Mutating a minibinder against Vaginella massiliensis thiol peroxidase

Target, thiol peroxidase from Vaginella massiliensis: MEEMEQPIDVQITFKGEEVRTKGIFTRVGAFAHDFSLPDSNGKMISLSDFKGKKVVLNIFPKINTPVCAASVRKFNEEATKLTDTVVINISKDSQEEIANFCAAEGIDNVYTLSAANDNDFELNYGVGITTEPLEGLFARVVIVLNRRHEIFHQEVVPKIEQEPDYEKALAVLKEIE

Starting binder: MSRRERERERFRRLRRERFRELLRYLRFYIREYLRGNRSEYTREMIEILIRELIFLGEEMAAD

A model of the two together, with the target as the first chain:
């Protein structure tokens, strides 16, 4: 008997192998859960700090890998072209790893936050991977919020080793308030 | 209707669709549970769906 279809979970793979999460599913049509996570300096940054601004959440497994790094660089560049918009990178990387990456790559137009010591973000967004080899890291997810922090776009990238659809996320940003 | 008003109406439609979809999935997993599929996955999905429906319902009531 074939494995049962997961009616609400997005099917995710890494190098052809199944990846499971703690129930990641589309949240378009919901308010974004608040969170408070440290930046590279330990300053706590909350989603609610940006009420009134549009937000892009760029969620990924590990910043020092080619695809994650590419996404951070792409959104860092795009942030210079956006008005009233904040980009927030979120991963399980330590504050030190984030600081080293951002300094080396010149990432200074976006917020980059560590969820290494936080369980609430992972639970509320369902992004935590439960299967090897990436257990404990996050799936690749891009979320776009309007100024009320309502979710208008969520991409769960089905092959974790592939980049997200930047053009679709940016197109949604142009359409929403 | 203003652009802001159109967006709020669009969001409310999306939220209603989301609510119906979550309810449909919850009914599916409850039926699986009652038919004897009492796996940890089924139980976790029921919990997750209930929690999300409560969160969504609270936001709908505040709106």
């Amino acid at each position: 008997m074939e494995e049962m279809e997961q009616p609400i979970d997005v099917q995710i793979t890494f190098k052809g192998e199944e990846v499971r999460t703690k129930g990641i599913f589309t949240r378009v049509g919901a308010f974004a859960h608040d969170f408070s996570l440290p930046d590279s300096n330990g300053k706590m940054i909350s989603l609610s700090d940006f009420k009134g601004k549009k937000v892009v959440l760029n969620i990924f497994p590990k910043i020092n890998t080619p695809v994650c790094a590419a996404s951070v660089r792409k959104f860092n560049e795009e942030a210079t072209k956006l008005t009233d918009t904040v980009v927030i990178n979120i991963s399980k990387d330590s504050q030190e790893e984030i600081a080293n990456f951002c300094a080396a790559e010149g990432i200074d137009n976006v917020y980059t936050l560590s969820a290494a010591n936080d369980n609430d973000f992972e639970l509320n967004y369902g992004v935590g991977i439960t299967t090897e080899p990436l257990e404990g890291l996050f799936a690749r997810v891009v979320i776009v919020l309007n100024r009320r922090h309502e979710i208008f776009h969520q991409e769960v990238v089905p092959k974790i080793e592939q980049e997200p659809d930047y053009e679709k996320a940016l197109a949604v940003l142009k359409e929403i308030e | 209707m203003s652009r802001r008003e159109r967006e709020r109406e669009r969001f409310r439609r999306l939220r209603r669709e989301r609510f119906r979809e979550l309810l449909r999935y919850l009914r599916f997993y409850i039926r699986e549970y009652l038919r004897g599929n009492r796996s940890e996955y089924t139980r976790e999905m029921i919990e997750i769906l209930i929690r999300e429906l409560i969160f969504l319902g609270e936001e709908m009531a505040a709106d």

All structures and binding outcomes here are computational predictions, and none comes from an experiment.

The first candidate is L14F/E52Q. In the starting binder, our initial reference, Leu14 on helix 1 packs against target Val28 and Phe152, while Glu52 on helix 2 grazes target Arg27 and His33. The takeaway is that predicted binding deteriorates. Gln52 hydrogen-bonds to the backbone of target Ile24, but Phe14 loses Phe152. The ring may fit poorly, though either mutation could be responsible.

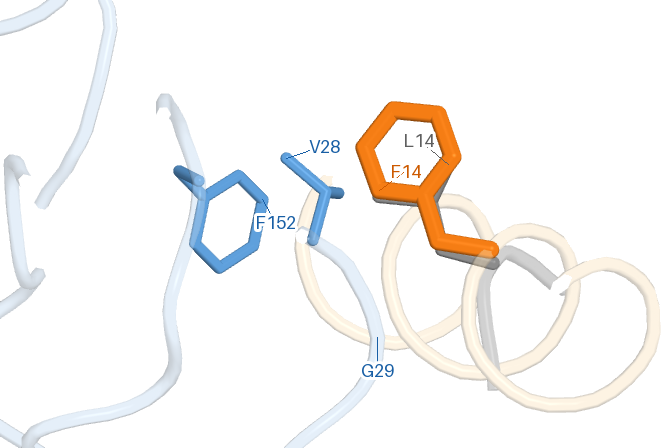
L14F beside target Val28, Gly29 and Phe152, with the old side chain gray, the new one orange and target residues blue. These views use one predicted model apiece and draw its polar contacts as dashes; the description keeps to bonds found in a majority of the models.

Y41H changes a helix 2 tyrosine that only brushes target Gln6. Against the target, this form is predicted to perform far better, and it becomes the reference. His41 has no stable contact with the target, so its contacts do not explain the gain.

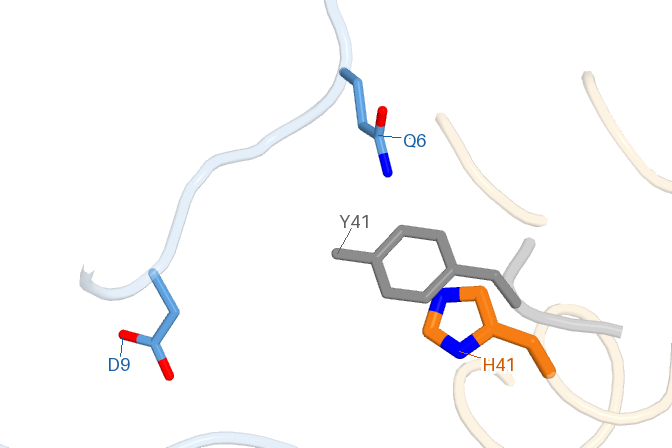
Y41H with target Gln6 and Asp9.

F55R replaces a helix 2 ring lying against target Phe31 and His33. Binding-wise, the variant is predicted to be severely impaired. Arg55 keeps His33 but loses Phe31, and binder Glu44 and Met45 let go of target Lys22 and Gly23. A flexible, charged side chain is probably a poor substitute on this aromatic patch.

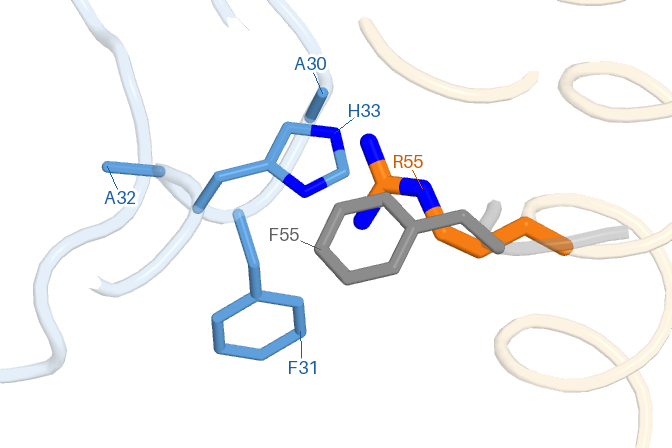
F55R with target Ala30, Phe31, Ala32 and His33.

Next is Y25F/E59S. Binder Tyr25, on helix 1, rests on target Pro7, and Glu59, on helix 2, on target Phe31. Versus the reference, this is probably the weaker binder in the model. Both new residues keep those partners, but the contacts of binder Glu44 and Met45 disappear, suggesting that helix 2 sits less well.

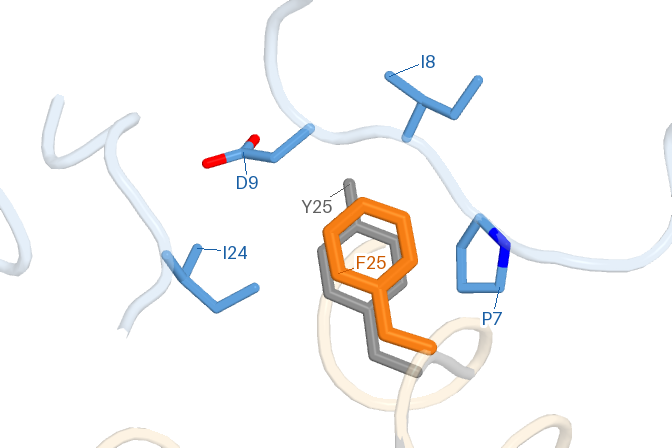
Y25F with target Pro7, Ile8, Asp9 and Ile24.

Y25F alone removes just the hydroxyl from the ring on target Pro7. The modelled bond with the target is about as strong as in the reference, which stays. The ring still packs on the proline, so the hydroxyl seems dispensable, and the previous loss points toward E59S.

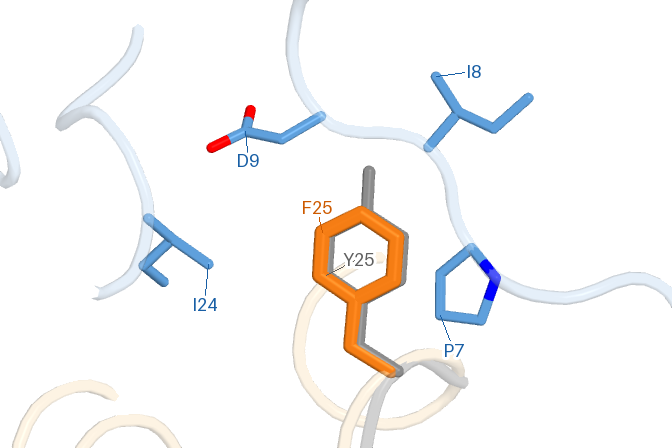
Y25F with target Pro7, Ile8, Asp9 and Ile24.

F28Y adds a hydroxyl to a helix 1 ring lying along target Glu5, Gln6 and Pro7. Here predicted binding holds steady, and the mutation is not kept. Tyr28 also reaches target Met4, but that extra touch apparently counts for little.

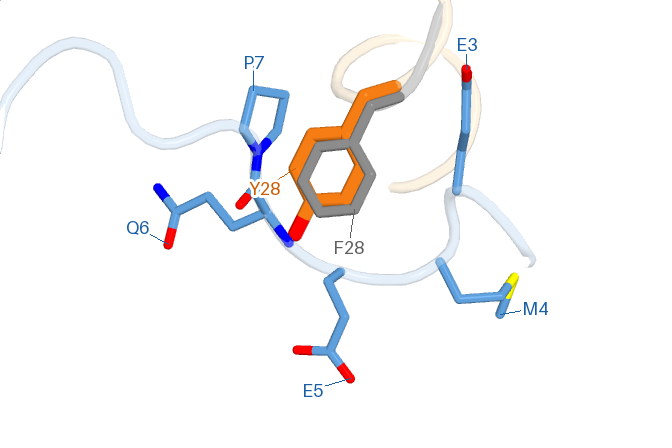
F28Y with target Glu3 through Pro7.

In L14S/R51L, binder Leu14 starts out against target Val28, while Arg51 on helix 2 has no lasting partner on the target. This form is expected to perform worse than the reference. Ser14 only skims target Val28 and Gly29, and Leu51 finds no steady partner either. Lost hydrophobic packing is a plausible cause, although R51L could contribute.

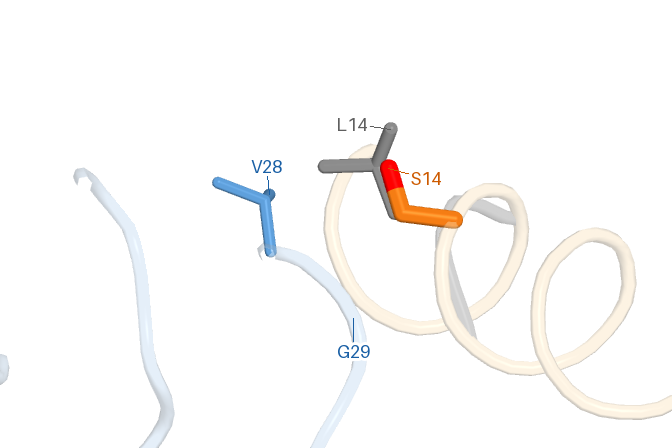
L14S with target Val28 and Gly29.

E7S/E52N alters both helices. Binder Glu7 hydrogen-bonds to target Asn146 and the backbone of Glu177, and packs against Phe152, Ile176 and Glu177; binder Glu52 now hydrogen-bonds to target His33. Predicted binding is impaired. Asn52 preserves its hydrogen bond and adds target Ile24, whereas Ser7 retains only a glancing contact with Phe152. Serine is probably too short for the glutamate's network, though the pair is not separated.

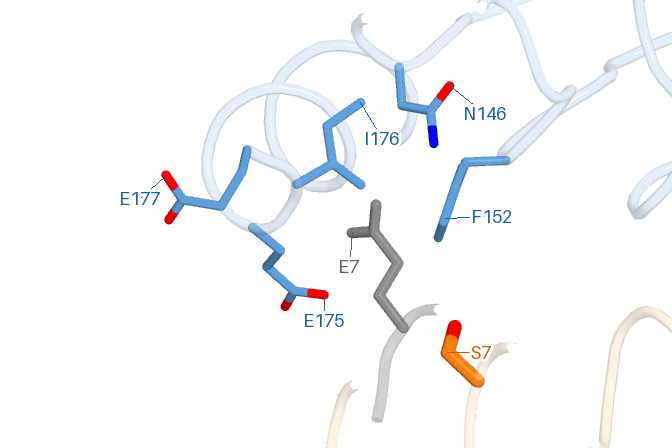
E7S with target Asn146, Phe152, Glu175, Ile176 and Glu177.

L22F enlarges a helix 1 residue that just reaches target Ile24. The model makes this an about equally good binder, so the reference stands. Phe22 packs against target Ile24 and Arg27, but binder Leu14 loses target Val28 and binder Arg18 exchanges one backbone hydrogen bond for another. The gains and losses may cancel.

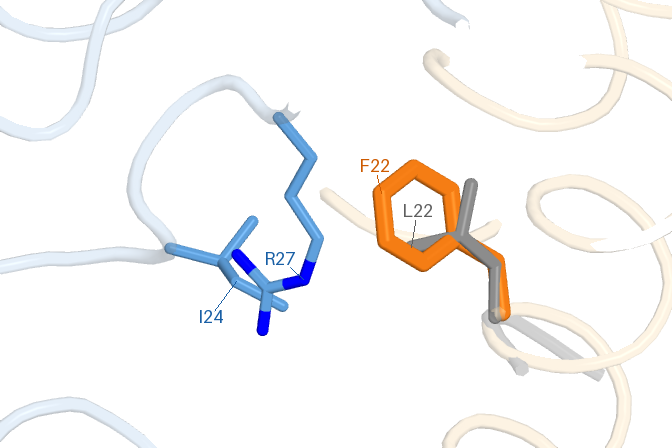
L22F with target Ile24 and Arg27.

L22M puts a flexible side chain at the same position, in place of the leucine near target Ile24. The computed bond with the target is weaker than in the reference. Met22 packs on target Phe25, while binder Arg18 loses its hydrogen bond to that residue's backbone. L22F lost that too, but with a replacement, which might account for the difference.

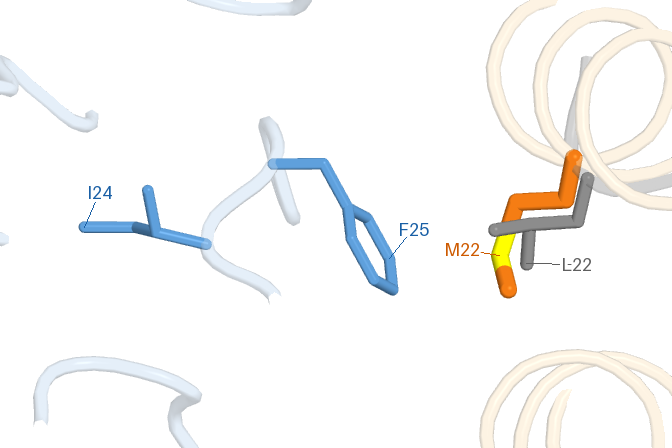
L22M with target Ile24 and Phe25.

F11H changes the helix 1 ring nestled among target Gly29, Ala30, Glu150 and Phe152. The takeaway is a large drop in predicted binding. His11 keeps all but Ala30, while neighboring binder Leu14 loses target Val28. The site seems to need a larger, less polar ring than histidine offers.

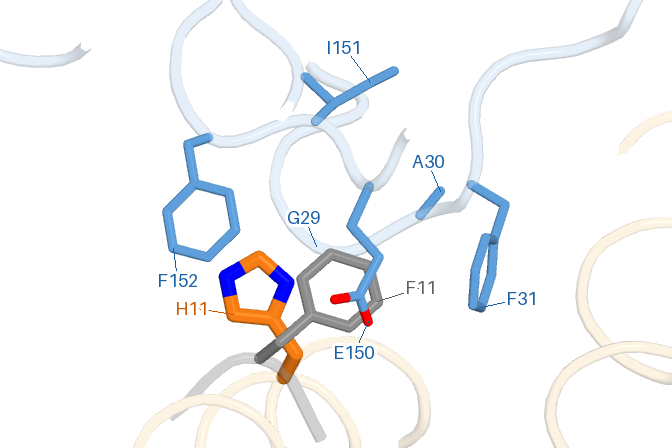
F11H with target Gly29, Ala30, Phe31, Glu150, Ile151 and Phe152.

F11Q substitutes an amide for the same phenylalanine between target Ala30 and Phe152. This form is predicted to perform far worse than the reference. The model cannot place it reliably, so there are no contacts to interpret, but both substitutions are consistent with Phe11 being a hydrophobic anchor.

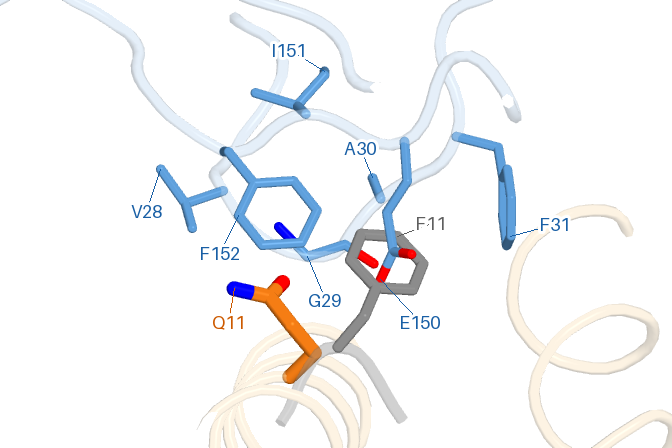
F11Q with target Val28 through Phe31 and Glu150 through Phe152.

R18F/Y25F changes two helix 1 residues. Binder Arg18 hydrogen-bonds to the backbone of target Phe25 and lies against the like-charged target Arg27; binder Tyr25 sits on target Pro7. Predicted binding is improved, and this becomes the reference. Phe18 packs on target Arg27 and Ala30, binder Phe25 adds target Ile24, and binder Glu21 forms a salt bridge with Arg27. Since Y25F alone was neutral, R18F is the likely driver, perhaps by replacing charge repulsion with nonpolar packing.

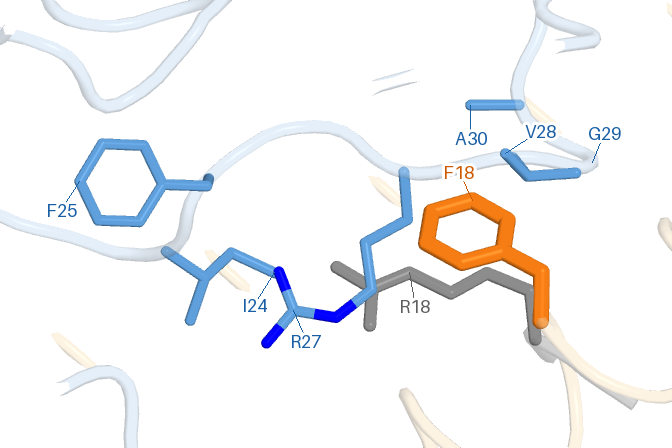
R18F with target Ile24, Phe25 and Arg27 through Ala30.

In E21D/F55W, binder Glu21 starts with that salt bridge to target Arg27, and binder Phe55 with target Phe31 and His33. The variant is modelled as roughly the equal of the reference and is not adopted. Asp21 has no steady contact and Trp55 keeps only His33, but binder residues 18, 22 and 25 gather on target Phe25, which may compensate.

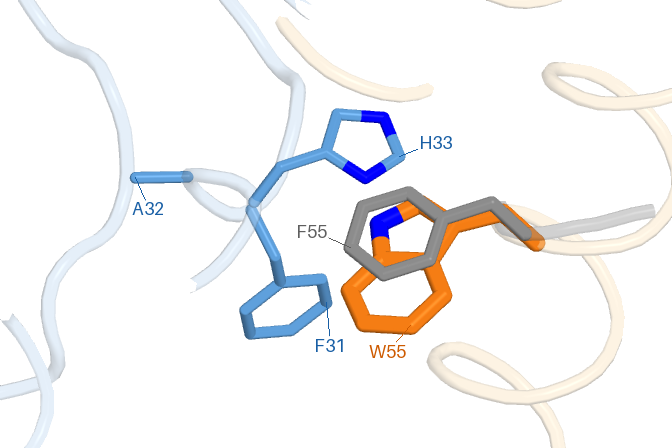
F55W with target Phe31, Ala32 and His33.

R4N/R8Y removes two positive charges early in helix 1. Binder Arg4 brushes target Glu177, and Arg8 forms a salt bridge with target Glu150 while lying against Arg148. The predicted bond with the target is weaker. The binder shifts, Asn4 still only brushes Glu177, Tyr8 grazes Arg148, and binder Glu7 loses target Asn146 and Ile176. The Arg8 bridge may help position this end of the helix, but neither mutation is tested alone.

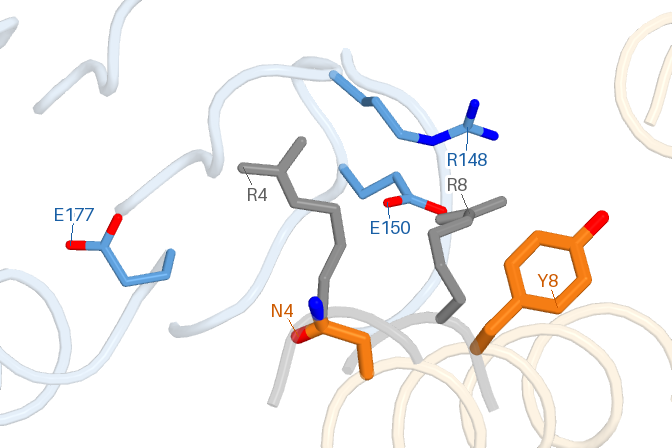
R8Y and R4N with target Arg148, Glu150 and Glu177.

E21D/F28Y shortens the binder acid paired with target Arg27 and adds a hydroxyl to the binder ring on target Gln6 and Pro7. This time predicted binding improves, and both mutations enter the reference. Asp21 keeps the salt bridge, Tyr28 extends to target Met4 and Glu5, and binder Phe55 gains target Ala32. Broader packing may help, but F28Y was neutral on an earlier reference and E21D is never isolated, so neither can claim the gain.

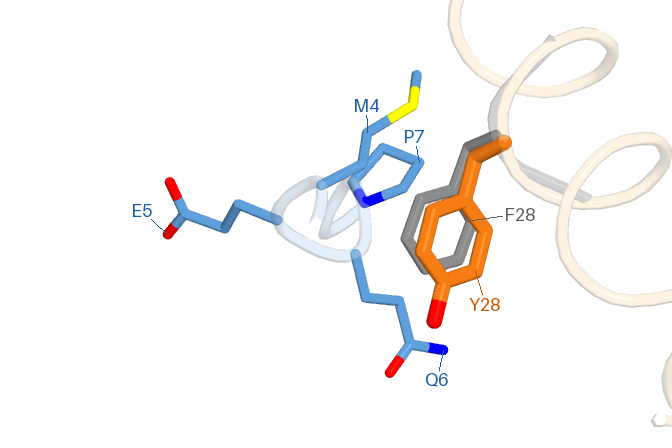
F28Y with target Met4 through Pro7.

L14I/E44I changes binder Leu14, which packs on target Val28 and Phe152, and Glu44 on helix 2, which pairs with target Lys22. This form is expected to perform far worse than the reference. Ile14 makes only slight contact with target Val28 and Gly29, Ile44 has no steady partner, and binder Glu7 again loses target Asn146 and Ile176. Isoleucine's branching near the backbone, the missing salt bridge, or both could be to blame.

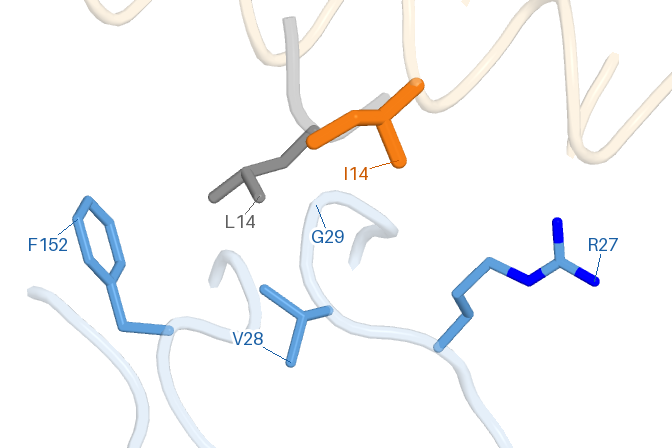
L14I with target Arg27, Val28, Gly29 and Phe152.

R27S trims the binder's own Arg27, on helix 1, which leans on target Met4. Predicted binding is essentially unchanged, and the reference is retained. Ser27 makes no stable contact, and binder Tyr29 and Arg35 lose their links to target Gln6 and Glu3, suggesting that these peripheral polar contacts matter little.

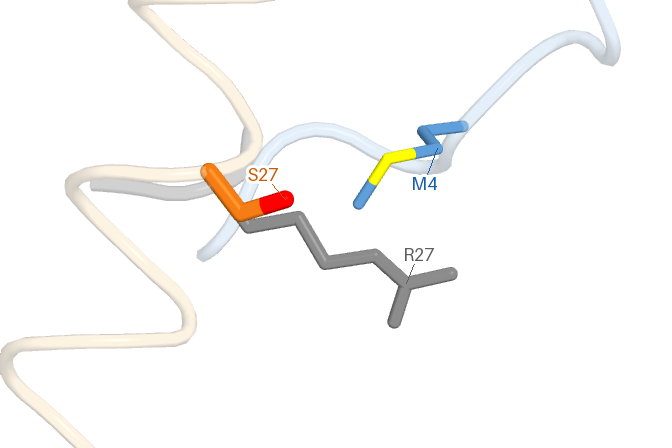
R27S with target Met4.

The best design therefore carries R18F/E21D/Y25F/F28Y/Y41H. It is predicted to bind far better than the starting binder, with a confidently modelled interface.

Final binder: MSRRERERERFRRLRREFFRDLLRFLRYYIREYLRGNRSEHTREMIEILIRELIFLGEEMAAD

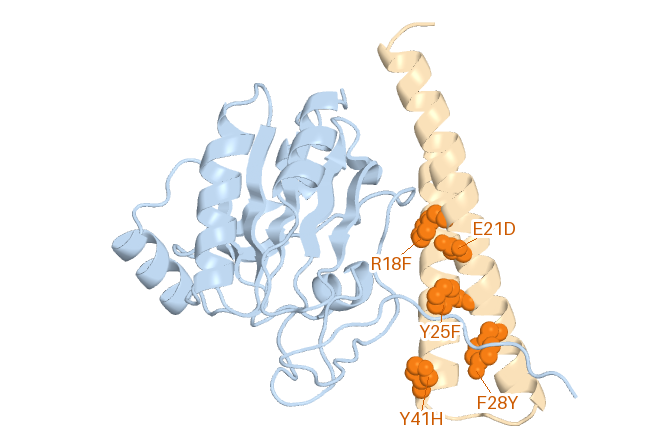
The final complex, with the target pale blue, the binder pale orange and side chains that differ from the start as orange spheres.

For this target, the predictions favor hydrophobic anchors on both helices: binder Phe11 between target Ala30 and Phe152, and an aromatic residue at binder position 55 by target Phe31 and His33. They also favor phenylalanine over arginine at binder position 18, next to target Arg27, with an acid at 21 to pair with that charge. Rings at binder positions 25 and 28 cover target Pro7, and histidine is preferred to tyrosine at 41 for reasons the contacts do not reveal.

On the less direct evidence of paired mutations, the predictions favor keeping binder Leu14 against target Val28, Glu7 by target Asn146, Arg8 by target Glu150, Glu44 by target Lys22 and Glu59 on target Phe31. They argue against methionine at binder position 22 and, most strongly, against polar or charged replacements for the rings at 11 and 55.